Target, a DUF1652 domain-containing protein from Pseudomonas: MRNRVERMSLCSYVQAFFPMNFDVTLDRSDVNPDHRVLTVRDAVTHNTAVYEGPLLAIIDICSMGDIAARMCSQLAEQATGPRKSHLEMRQRA

Starting antibody Fv: VH: DVQLQQSGAELVRPGASVKLSCKASGYTFTYYPIHWVKQTPVHGLEWIGAIEIEEGLTAYSQKFKGKATKTADKSSSTAYMELRSLTSEDSAVYYCTIFVNGDDKRMYWGQGTLVTVSS VL: DIVMTQSPKSMSMSVGERVTLSCKASENILYALSWYQQKPEQSPKLLIYGASIRATGVPDRFTGSGSATDFTLTLSSVQAEDLADYYCGQNLRGEWTFGAGTKLELK

The two are predicted to dock like this:
């Protein structure tokens, strides 16, 4: 998974749900081949957020929008709190 | 180098449809979504939507759902946007653009296509 | 929708003057703000992204600042080639919205 980066077209699609200042990576899961690990890093604050979930949720525009909104909220909370340098959380409401 | 070449100006009648094109060169066409942006003097810049080329995934601003349809042809490296049921409010310059998120983040814009809807 | 409000609508400046343009978002957009320059009969050009990061090739007289809802673009010393329309735009959740723009004219 750590070295199993998704193809560029899907990574770029996912990045379009995030601000231009975010660095976005999408990796295949080591544990579940139907899952992906989405990591975003805010290049301004250096905070990170992580989501793991099924590929089908990521390629669905509505689900991906919800995932992105949740991850952006997590990064906003980190920007105002302590321990901003290390956060790995899977999120889905 | 990277270039987005858009189709020429259109003069169309109300109620008709128009299909605009955006031909990409200088990069791998499937790597980056194509975004479409409308510009009028009254409203300025308005995002219409985007298309992810490899899988054909589309997103639209709520305002443009039902008005605009985006497609792409991988073999010709060309993205298309069709506007239907045209009214004078659709008269605008339409841009295609990409955001390249490499080490050196860049945007590339087409030159724009003027659409004039008149009776 | 996140509404972007720009002010002023227009301004006239002399070469060498310091200019500050304002952009306000209707909700917290973190640092997800970009600034665009558009000269007459040209396509928009990305100047600033992430509220403060200059795009490649943008002169350092352009400075972006702000976060959350209040953002500014400052030109420390306006040049003749800076006469253009300036737009802010947000891209927080992948749907772009833009301000109405500020026209910068030479006095």
């Amino acid at each position: 998974m750590r070295n199993r980066v998704e193809r560029m077209s899907l990574c770029s699609y996912v990045q379009a749900f995030f601000p231009m200042n975010f660095d976005v990576t999408l990796d295949r899961s080591d544990v579940n081949p139907d899952h992906r690990v989405l990591t975003v890093r805010d290049a301004v604050t250096h905070n990170t957020a992580v989501y793991e979930g099924p590929l089908l949720a990521i390629i669905d525009i509505c689900s991906m929008g919800d995932i992105a909104a949740r991850m952006c909220s997590q990064l906003a909370e980190q920007a105002t709190g302590p321990r901003k340098s290390h956060l790995e959380m899977r999120q889905r409401a | 180098d990277v270039q987005l070449q858009q189709s020429g100006a259109e003069l169309v009648r109300p109620g008709a449809s128009v299909k605009l094109s955006c031909k990409a060169s200088g990069y791998t066409f499937t790597y980056y979504p194509i975004h479409w942006v409308k510009q009028t003097p009254v409203h300025g810049l308005e995002w219409i939507g985007a298309i992810e080329i490899e899988e054909g995934l589309t997103a639209y601003s709520q305002k443009f759902k039902g008005k605009a349809t985006k497609t792409a042809d991988k073999s010709s490296s060309t993205a298309y946007m069709e506007l239907r049921s045209l009214t004078s409010e659709d008269s605008a310059v339409y841009y295609c653009t990409i955001f390249v998120n490499g080490d050196d983040k860049r945007m590339y814009w087409g030159q724009g296509t003027l659409v004039t809807v008149s009776s | 929708d996140i509404v972007m409000t720009q002010s002023p609508k227009s301004m006239s400046m002399s070469v060498g003057e310091r200019v500050t343009l304002s952009c306000k978002a209707s909700e917290n957009i973190l640092y997800a703000l970009s600034w665009y320059q558009q000269k007459p009969e040209q396509s928009p050009k990305l100047l600033i992204y992430g509220a403060s990061i200059r795009a490649t090739g943008v002169p350092d007289r352009f400075t972006g600042s702000g976060s959350a809802t209040d953002f500014t673009l400052t030109l420390s010393s306006v040049q003749a080639e800076d006469l253009a329309d300036y737009y802010c735009g947000q891209n927080l959740r992948g749907e772009w919205t833009f301000g109405a723009g500020t026209k910068l004219e030479l006095k």

The site is largely helical. The heavy chain (HC) covers target R7 through Y13, while the light chain (LC) reaches target V44, T45 and the helix bearing A69, C72 and A76. Both chains meet at target M20, in a loop between these patches. Residues are numbered sequentially along each chain, not by an antibody scheme. All structures and effects on binding are computed, not measured. Each round mutates the best design so far, called the parent.

Round 1 introduces HC E55Y in CDR-H2, where the glutamate forms a salt bridge with target R7. The modelled complex appears as stable as the parent. The tyrosine only grazes R7, suggesting that this charge pair contributes little. The mutation is not kept.

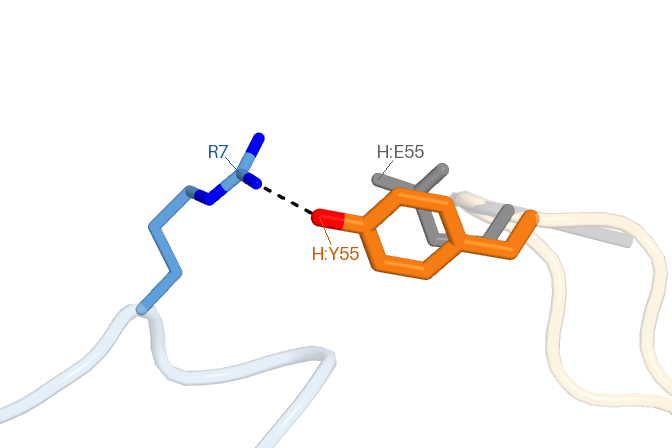
HC E55Y beside target R7, with the old side chain gray, the new one orange and target residues blue. Each close-up shows one of several predicted models, with close polar atoms joined by dashes; the discussion ignores those that don't recur across predictions.

Round 2 tests HC E52R, replacing a CDR-H2 glutamate that rests against target Y13. The mutation is predicted to loosen binding and is dropped. The arginine cannot be placed reliably, so its contacts are unknown. A longer side chain of opposite charge may be hard to accommodate against this helix.

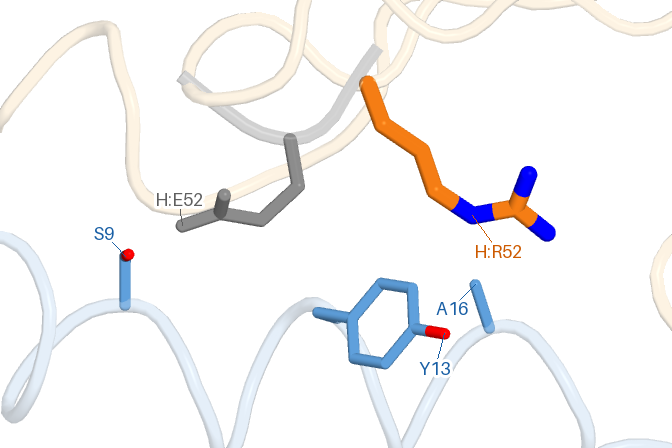
HC E52R with target S9, Y13 and A16.

Round 3 combines HC Y31W/N101S with LC Y31F/N91L. In the parent, HC Y31 contacts target M8 and hydrogen-bonds through its backbone to target S12, and HC N101 hydrogen-bonds to target Q15. LC Y31 lies on target V44 and T45, and LC N91 on target M20. Predicted binding is far weaker, and the set is discarded. None of the new residues has a dependable modelled position. Losing polar groups could matter, but no single mutation can be blamed.

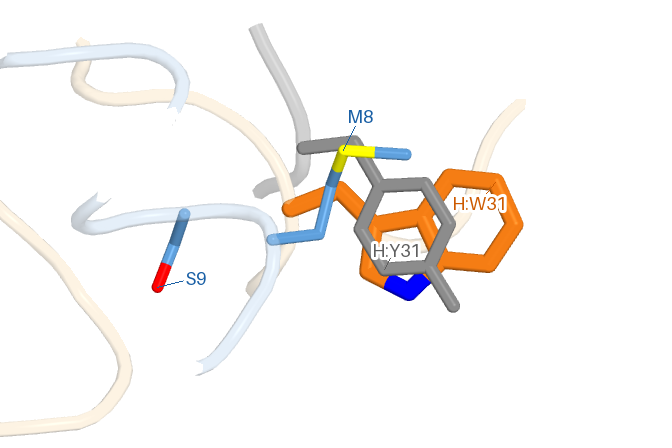
HC Y31W with target M8 and S9.

Round 4 makes HC T58N, at a CDR-H2 position in marginal contact with target I61. The complex is predicted to be more stable, and this design becomes the parent. The asparagine is just as peripheral to I61, so the contacts do not explain the gain.

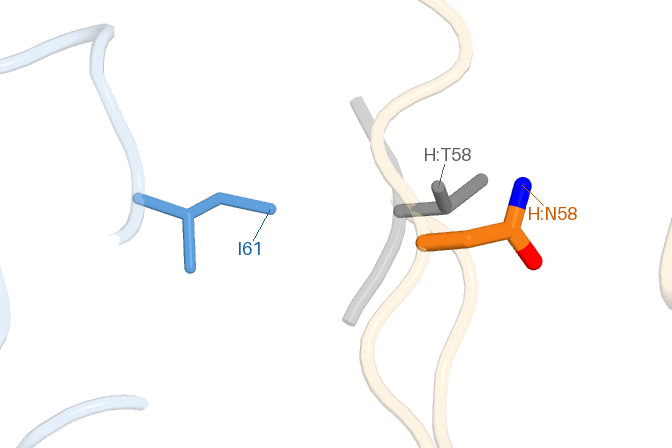
HC T58N near target I61.

Round 5 introduces LC Y31N, removing the CDR-L1 ring that covers target V44 and T45. The mutation is expected to preserve binding and is not retained. The asparagine only skims target P19, N21, F22, D42 and V44. Elsewhere, HC E52 gains a hydrogen bond to target S9 and LC L30 a contact with target C72. Either the ring adds little or these gains offset its loss.

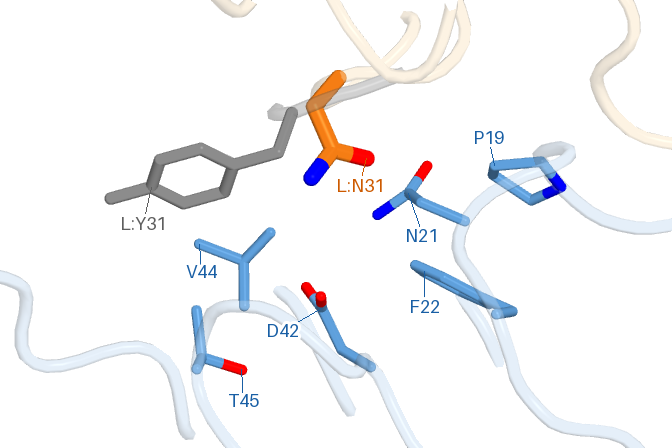
LC Y31N with target P19, N21, F22, D42, V44 and T45.

Round 6 tests HC Y31D in CDR-H1, where the tyrosine contacts target M8 and its backbone bonds to target S12. Predicted binding is stronger, and the mutation is carried forward. Aspartate keeps both interactions, so the ring appears unnecessary. A negative charge may suit the arginine-rich N-terminus of the target, although no new salt bridge is seen.

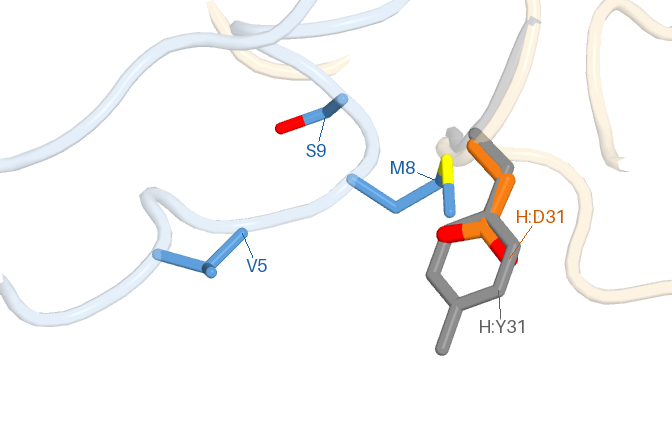
HC Y31D with target V5, M8 and S9.

Round 7 makes HC L57F, replacing a CDR-H2 leucine that leans on target Y13. The modelled complex appears less stable, and the parent stands. The phenylalanine reaches target L10 and I59 as well as Y13, and LC L30 and L92 pick up target C72, but HC Y32 loses target M8. The ring suits this hydrophobic patch chemically, yet in this parent it may shift the fit of neighboring loops.

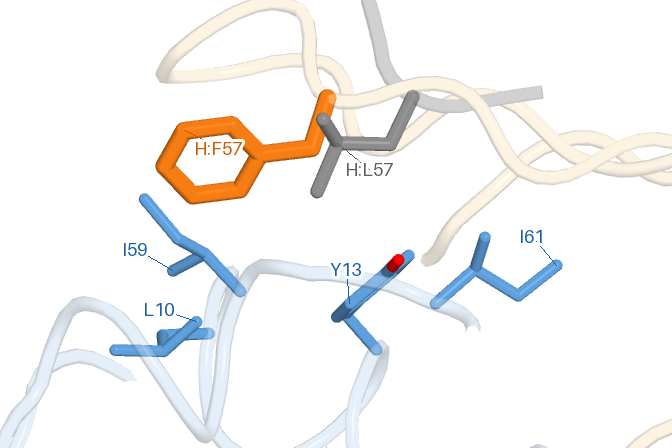
HC L57F with target L10, Y13, I59 and I61.

Round 8 joins HC E54G/L57D to LC L30F/Y31F. The original residues contact target S9, Y13, A76 and the V44/T45 pair, respectively. Together the mutations are predicted to loosen binding greatly, and they are rejected. HC G54 and D57 nearly lose their partners, LC F30 retains A76, and LC F31 holds only V44. HC Y32 also leaves target M8 and S12. A carboxylate facing the hydrophobic patch around Y13 is a plausible liability, though it is not tested alone.

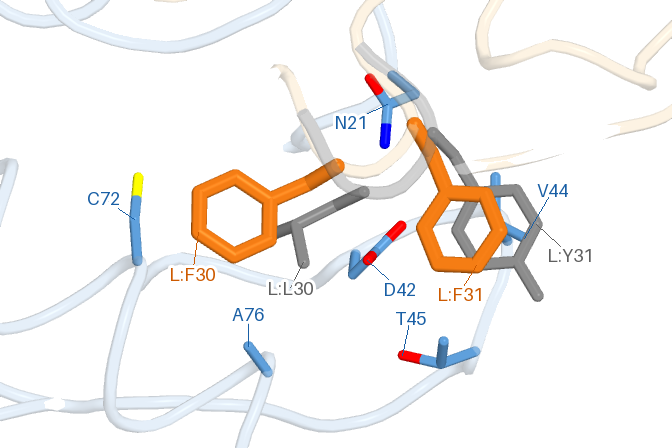
LC L30F/Y31F with target N21, D42, V44, T45, C72 and A76.

Round 9 tries HC L57I, again changing the leucine against target Y13. Computed binding is about the same, and leucine stays. The isoleucine keeps Y13 and adds target I61, while HC Y32 loses target S12. A hydrophobic residue of equal size seems to serve equally well.

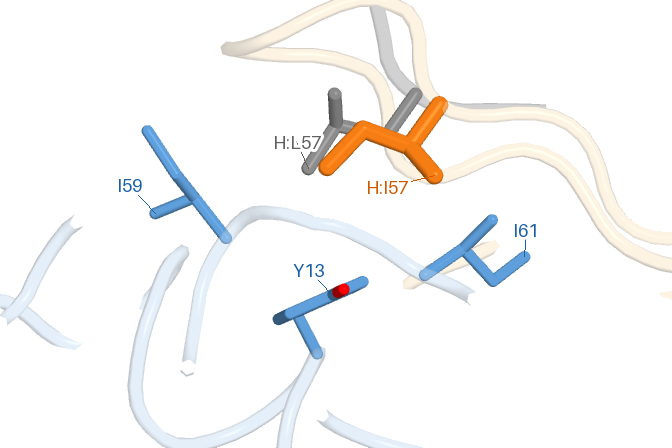
HC L57I with target Y13, I59 and I61.

Round 10 combines HC Y32F/E54D with LC L92F. HC Y32 lies against target M8 and S12, HC E54 against target S9, and LC L92 only brushes target F17, F18, P19 and C72. The complex is predicted to be less stable, so the set is dropped. HC F32 keeps both contacts, HC D54 adds a salt bridge to R7 and a hydrogen bond to S9 of the target, and LC F92 settles on C72. These favorable-looking contacts leave the decline unexplained.

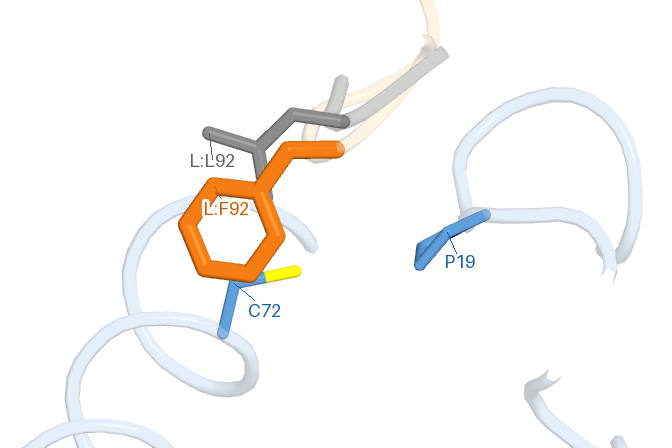
LC L92F with target P19 and C72.

Round 11 introduces LC R93I in CDR-L3, where the arginine now makes only faint contact with target F17 and A69. The mutation is predicted to preserve binding and is not adopted. The isoleucine sits on A69, and LC G94 regains a backbone hydrogen bond to F17 present in the starting design. The positive charge appears dispensable on this nonpolar surface.

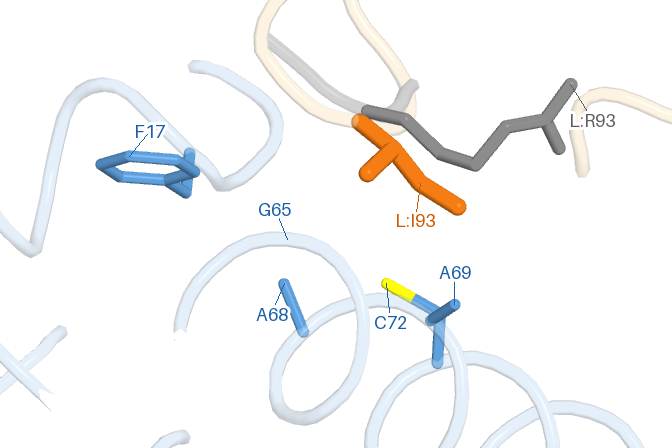
LC R93I with target F17, G65, A68, A69 and C72.

Round 12 tests HC Y32F/L57F with LC G94R/W96T. HC Y32 contacts target M8 and S12, and HC L57 target Y13. In CDR-L3, G94 lies at the edge of target A16 and F17, and W96 rests on target M20. Predicted binding is much weaker, and the parent is unchanged. HC F32 keeps only M8, HC F57 adds target I59, LC R94 contacts target F17 and I61, and LC T96 has no persistent partner. Uncovering M20 and replacing a flexible glycine may both be costly, but their effects cannot be separated from the others.

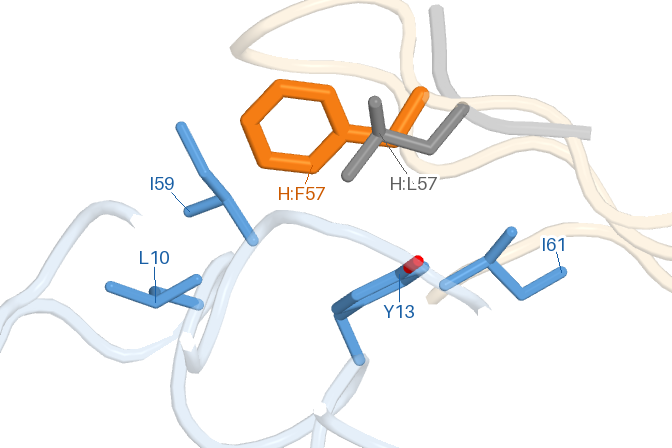
HC L57F with target L10, Y13, I59 and I61.

Round 13 makes HC F99Y, adding a hydroxyl to the CDR-H3 ring that contacts target M20. The modelled complex appears less stable, and phenylalanine is retained. The tyrosine still meets M20. HC E52 gains a hydrogen bond to target S9 and HC L57 reaches target I59, while HC Y32 loses target M8. The hydroxyl probably fits poorly in the nonpolar enclosure around the methionine.

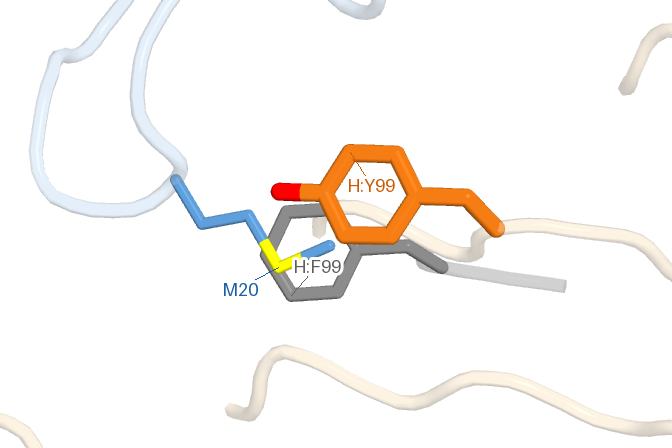
HC F99Y against target M20.

Round 14 brings together HC P33A/L57F and LC A32G/L92Y. HC P33 contacts target S12, HC L57 target Y13 and LC A32 target P19, while LC L92 lies loosely by target F17, F18, P19 and C72. The combination is predicted to tighten binding and becomes the parent.

HC A33 contacts S12 and Y13 and bonds to S12 through its backbone, using an amide hydrogen that proline lacks. HC D31 and Y32 give up their own links to S12. HC F57 spans target L10, Y13 and I59, HC H35 gains target A16, and HC E52 bonds to target S9. LC G32 recedes from P19, perhaps making room for LC Y92, which covers P19 and C72 and hydrogen-bonds to the C72 backbone. No mutation can be credited individually. Since HC L57F was unfavorable alone, its effect either depends on its neighbors or is outweighed here.

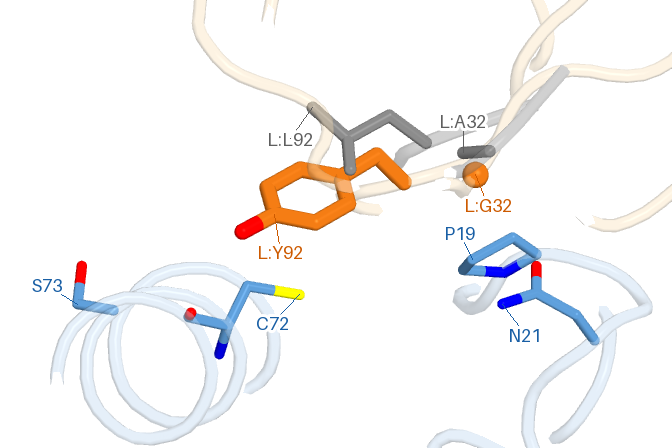
LC A32G/L92Y with target P19, N21, C72 and S73.

Round 15 tests LC N91R, at a CDR-L3 asparagine that now hydrogen-bonds to the backbone of target F18. Computed binding is essentially unchanged, and asparagine stays. The arginine keeps that bond and contacts target A16 and M20, and LC Y36 also reaches M20. LC W96, however, loses its bond to the A16 backbone, so gains and losses may cancel.

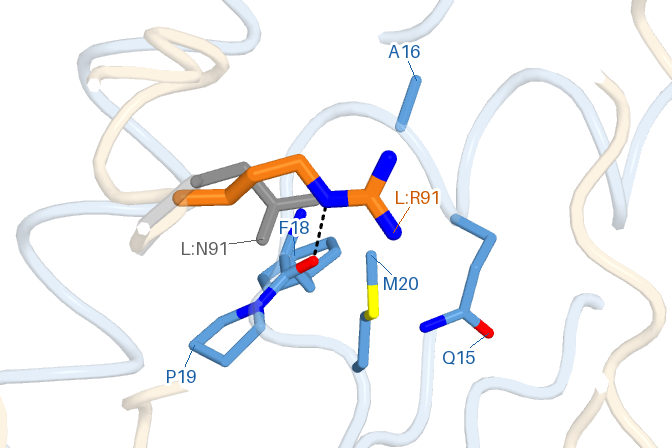
LC N91R with target Q15, A16, F18, P19 and M20.

Round 16 combines HC I53P/E55Y with LC R93A. HC I53 has no lasting target contact, HC E55 pairs with target R7, and LC R93 lies on target A69. The complex is predicted to be more stable, and all three mutations are kept. HC P53 meets target S9, HC Y55 lies against R7, and framework HC Y60 reaches target I61. LC A93 fits against target A68 and A69 and forms a backbone hydrogen bond with target F17. Proline may stiffen CDR-H2 and alanine may let CDR-L3 approach more closely, but neither is tested alone, and HC E55Y by itself was neutral in an earlier parent.

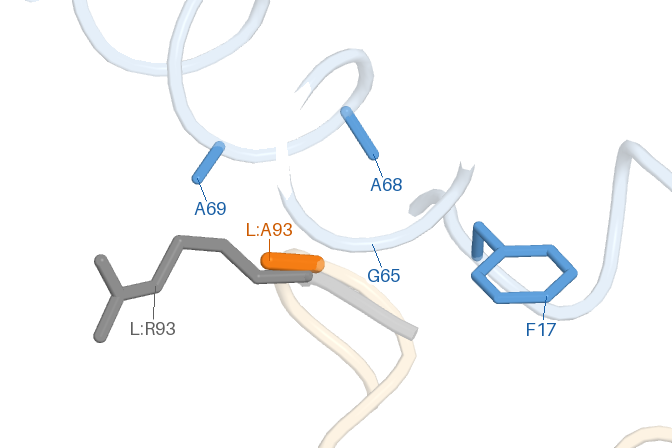
LC R93A with target F17, G65, A68 and A69.

The best design overall carries HC Y31D/P33A/I53P/E55Y/L57F/T58N and LC A32G/L92Y/R93A. Its interface is modelled with confidence, and it is predicted to bind far better than the starting antibody.

Final sequence: VH: DVQLQQSGAELVRPGASVKLSCKASGYTFTDYAIHWVKQTPVHGLEWIGAIEPEYGFNAYSQKFKGKATKTADKSSSTAYMELRSLTSEDSAVYYCTIFVNGDDKRMYWGQGTLVTVSS VL: DIVMTQSPKSMSMSVGERVTLSCKASENILYGLSWYQQKPEQSPKLLIYGASIRATGVPDRFTGSGSATDFTLTLSSVQAEDLADYYCGQNYAGEWTFGAGTKLELK

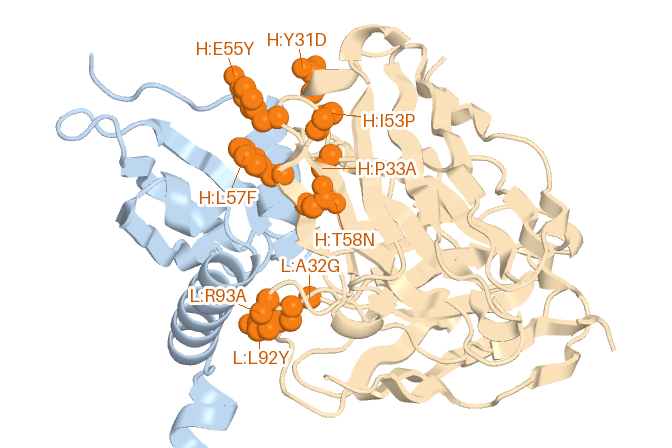
The final complex, with the target pale blue, the antibody pale orange and side chains that differ from the start as orange spheres.

The predictions favor a largely nonpolar enclosure for target M20, built from HC F99 and M107 and LC L46, Y49 and W96. Polar contacts border it, from HC N101 to target Q15 and HC K105 to target D23. Along the first target helix, they favor aspartate over tyrosine at HC 31 and glutamate over arginine at HC 52. Alanine at HC 33, proline at HC 53 and a hydrophobic residue at HC 57 complete this face, though the case for phenylalanine at 57 depends on context. Asparagine is preferred to threonine at HC 58, for reasons that remain unclear.

In CDR-L3, the favored design pairs with the exposed target backbone. It places a hydrogen-bond donor at LC 91, tyrosine at LC 92 against target P19 and C72, small residues at LC 93 and 94 beside target F17, and tryptophan at LC 96. The salt bridge to target R7, the ring at LC 31 and the charge at LC 93 each appear dispensable.

The predictions argue against arginine at HC 52 and a hydroxyl at HC 99. Charge at HC 57 and loss of LC G94 or W96 are also suspect, although that evidence comes only from combined mutations. Added contacts alone are an unreliable guide, since several variants that gain them are predicted to bind less well.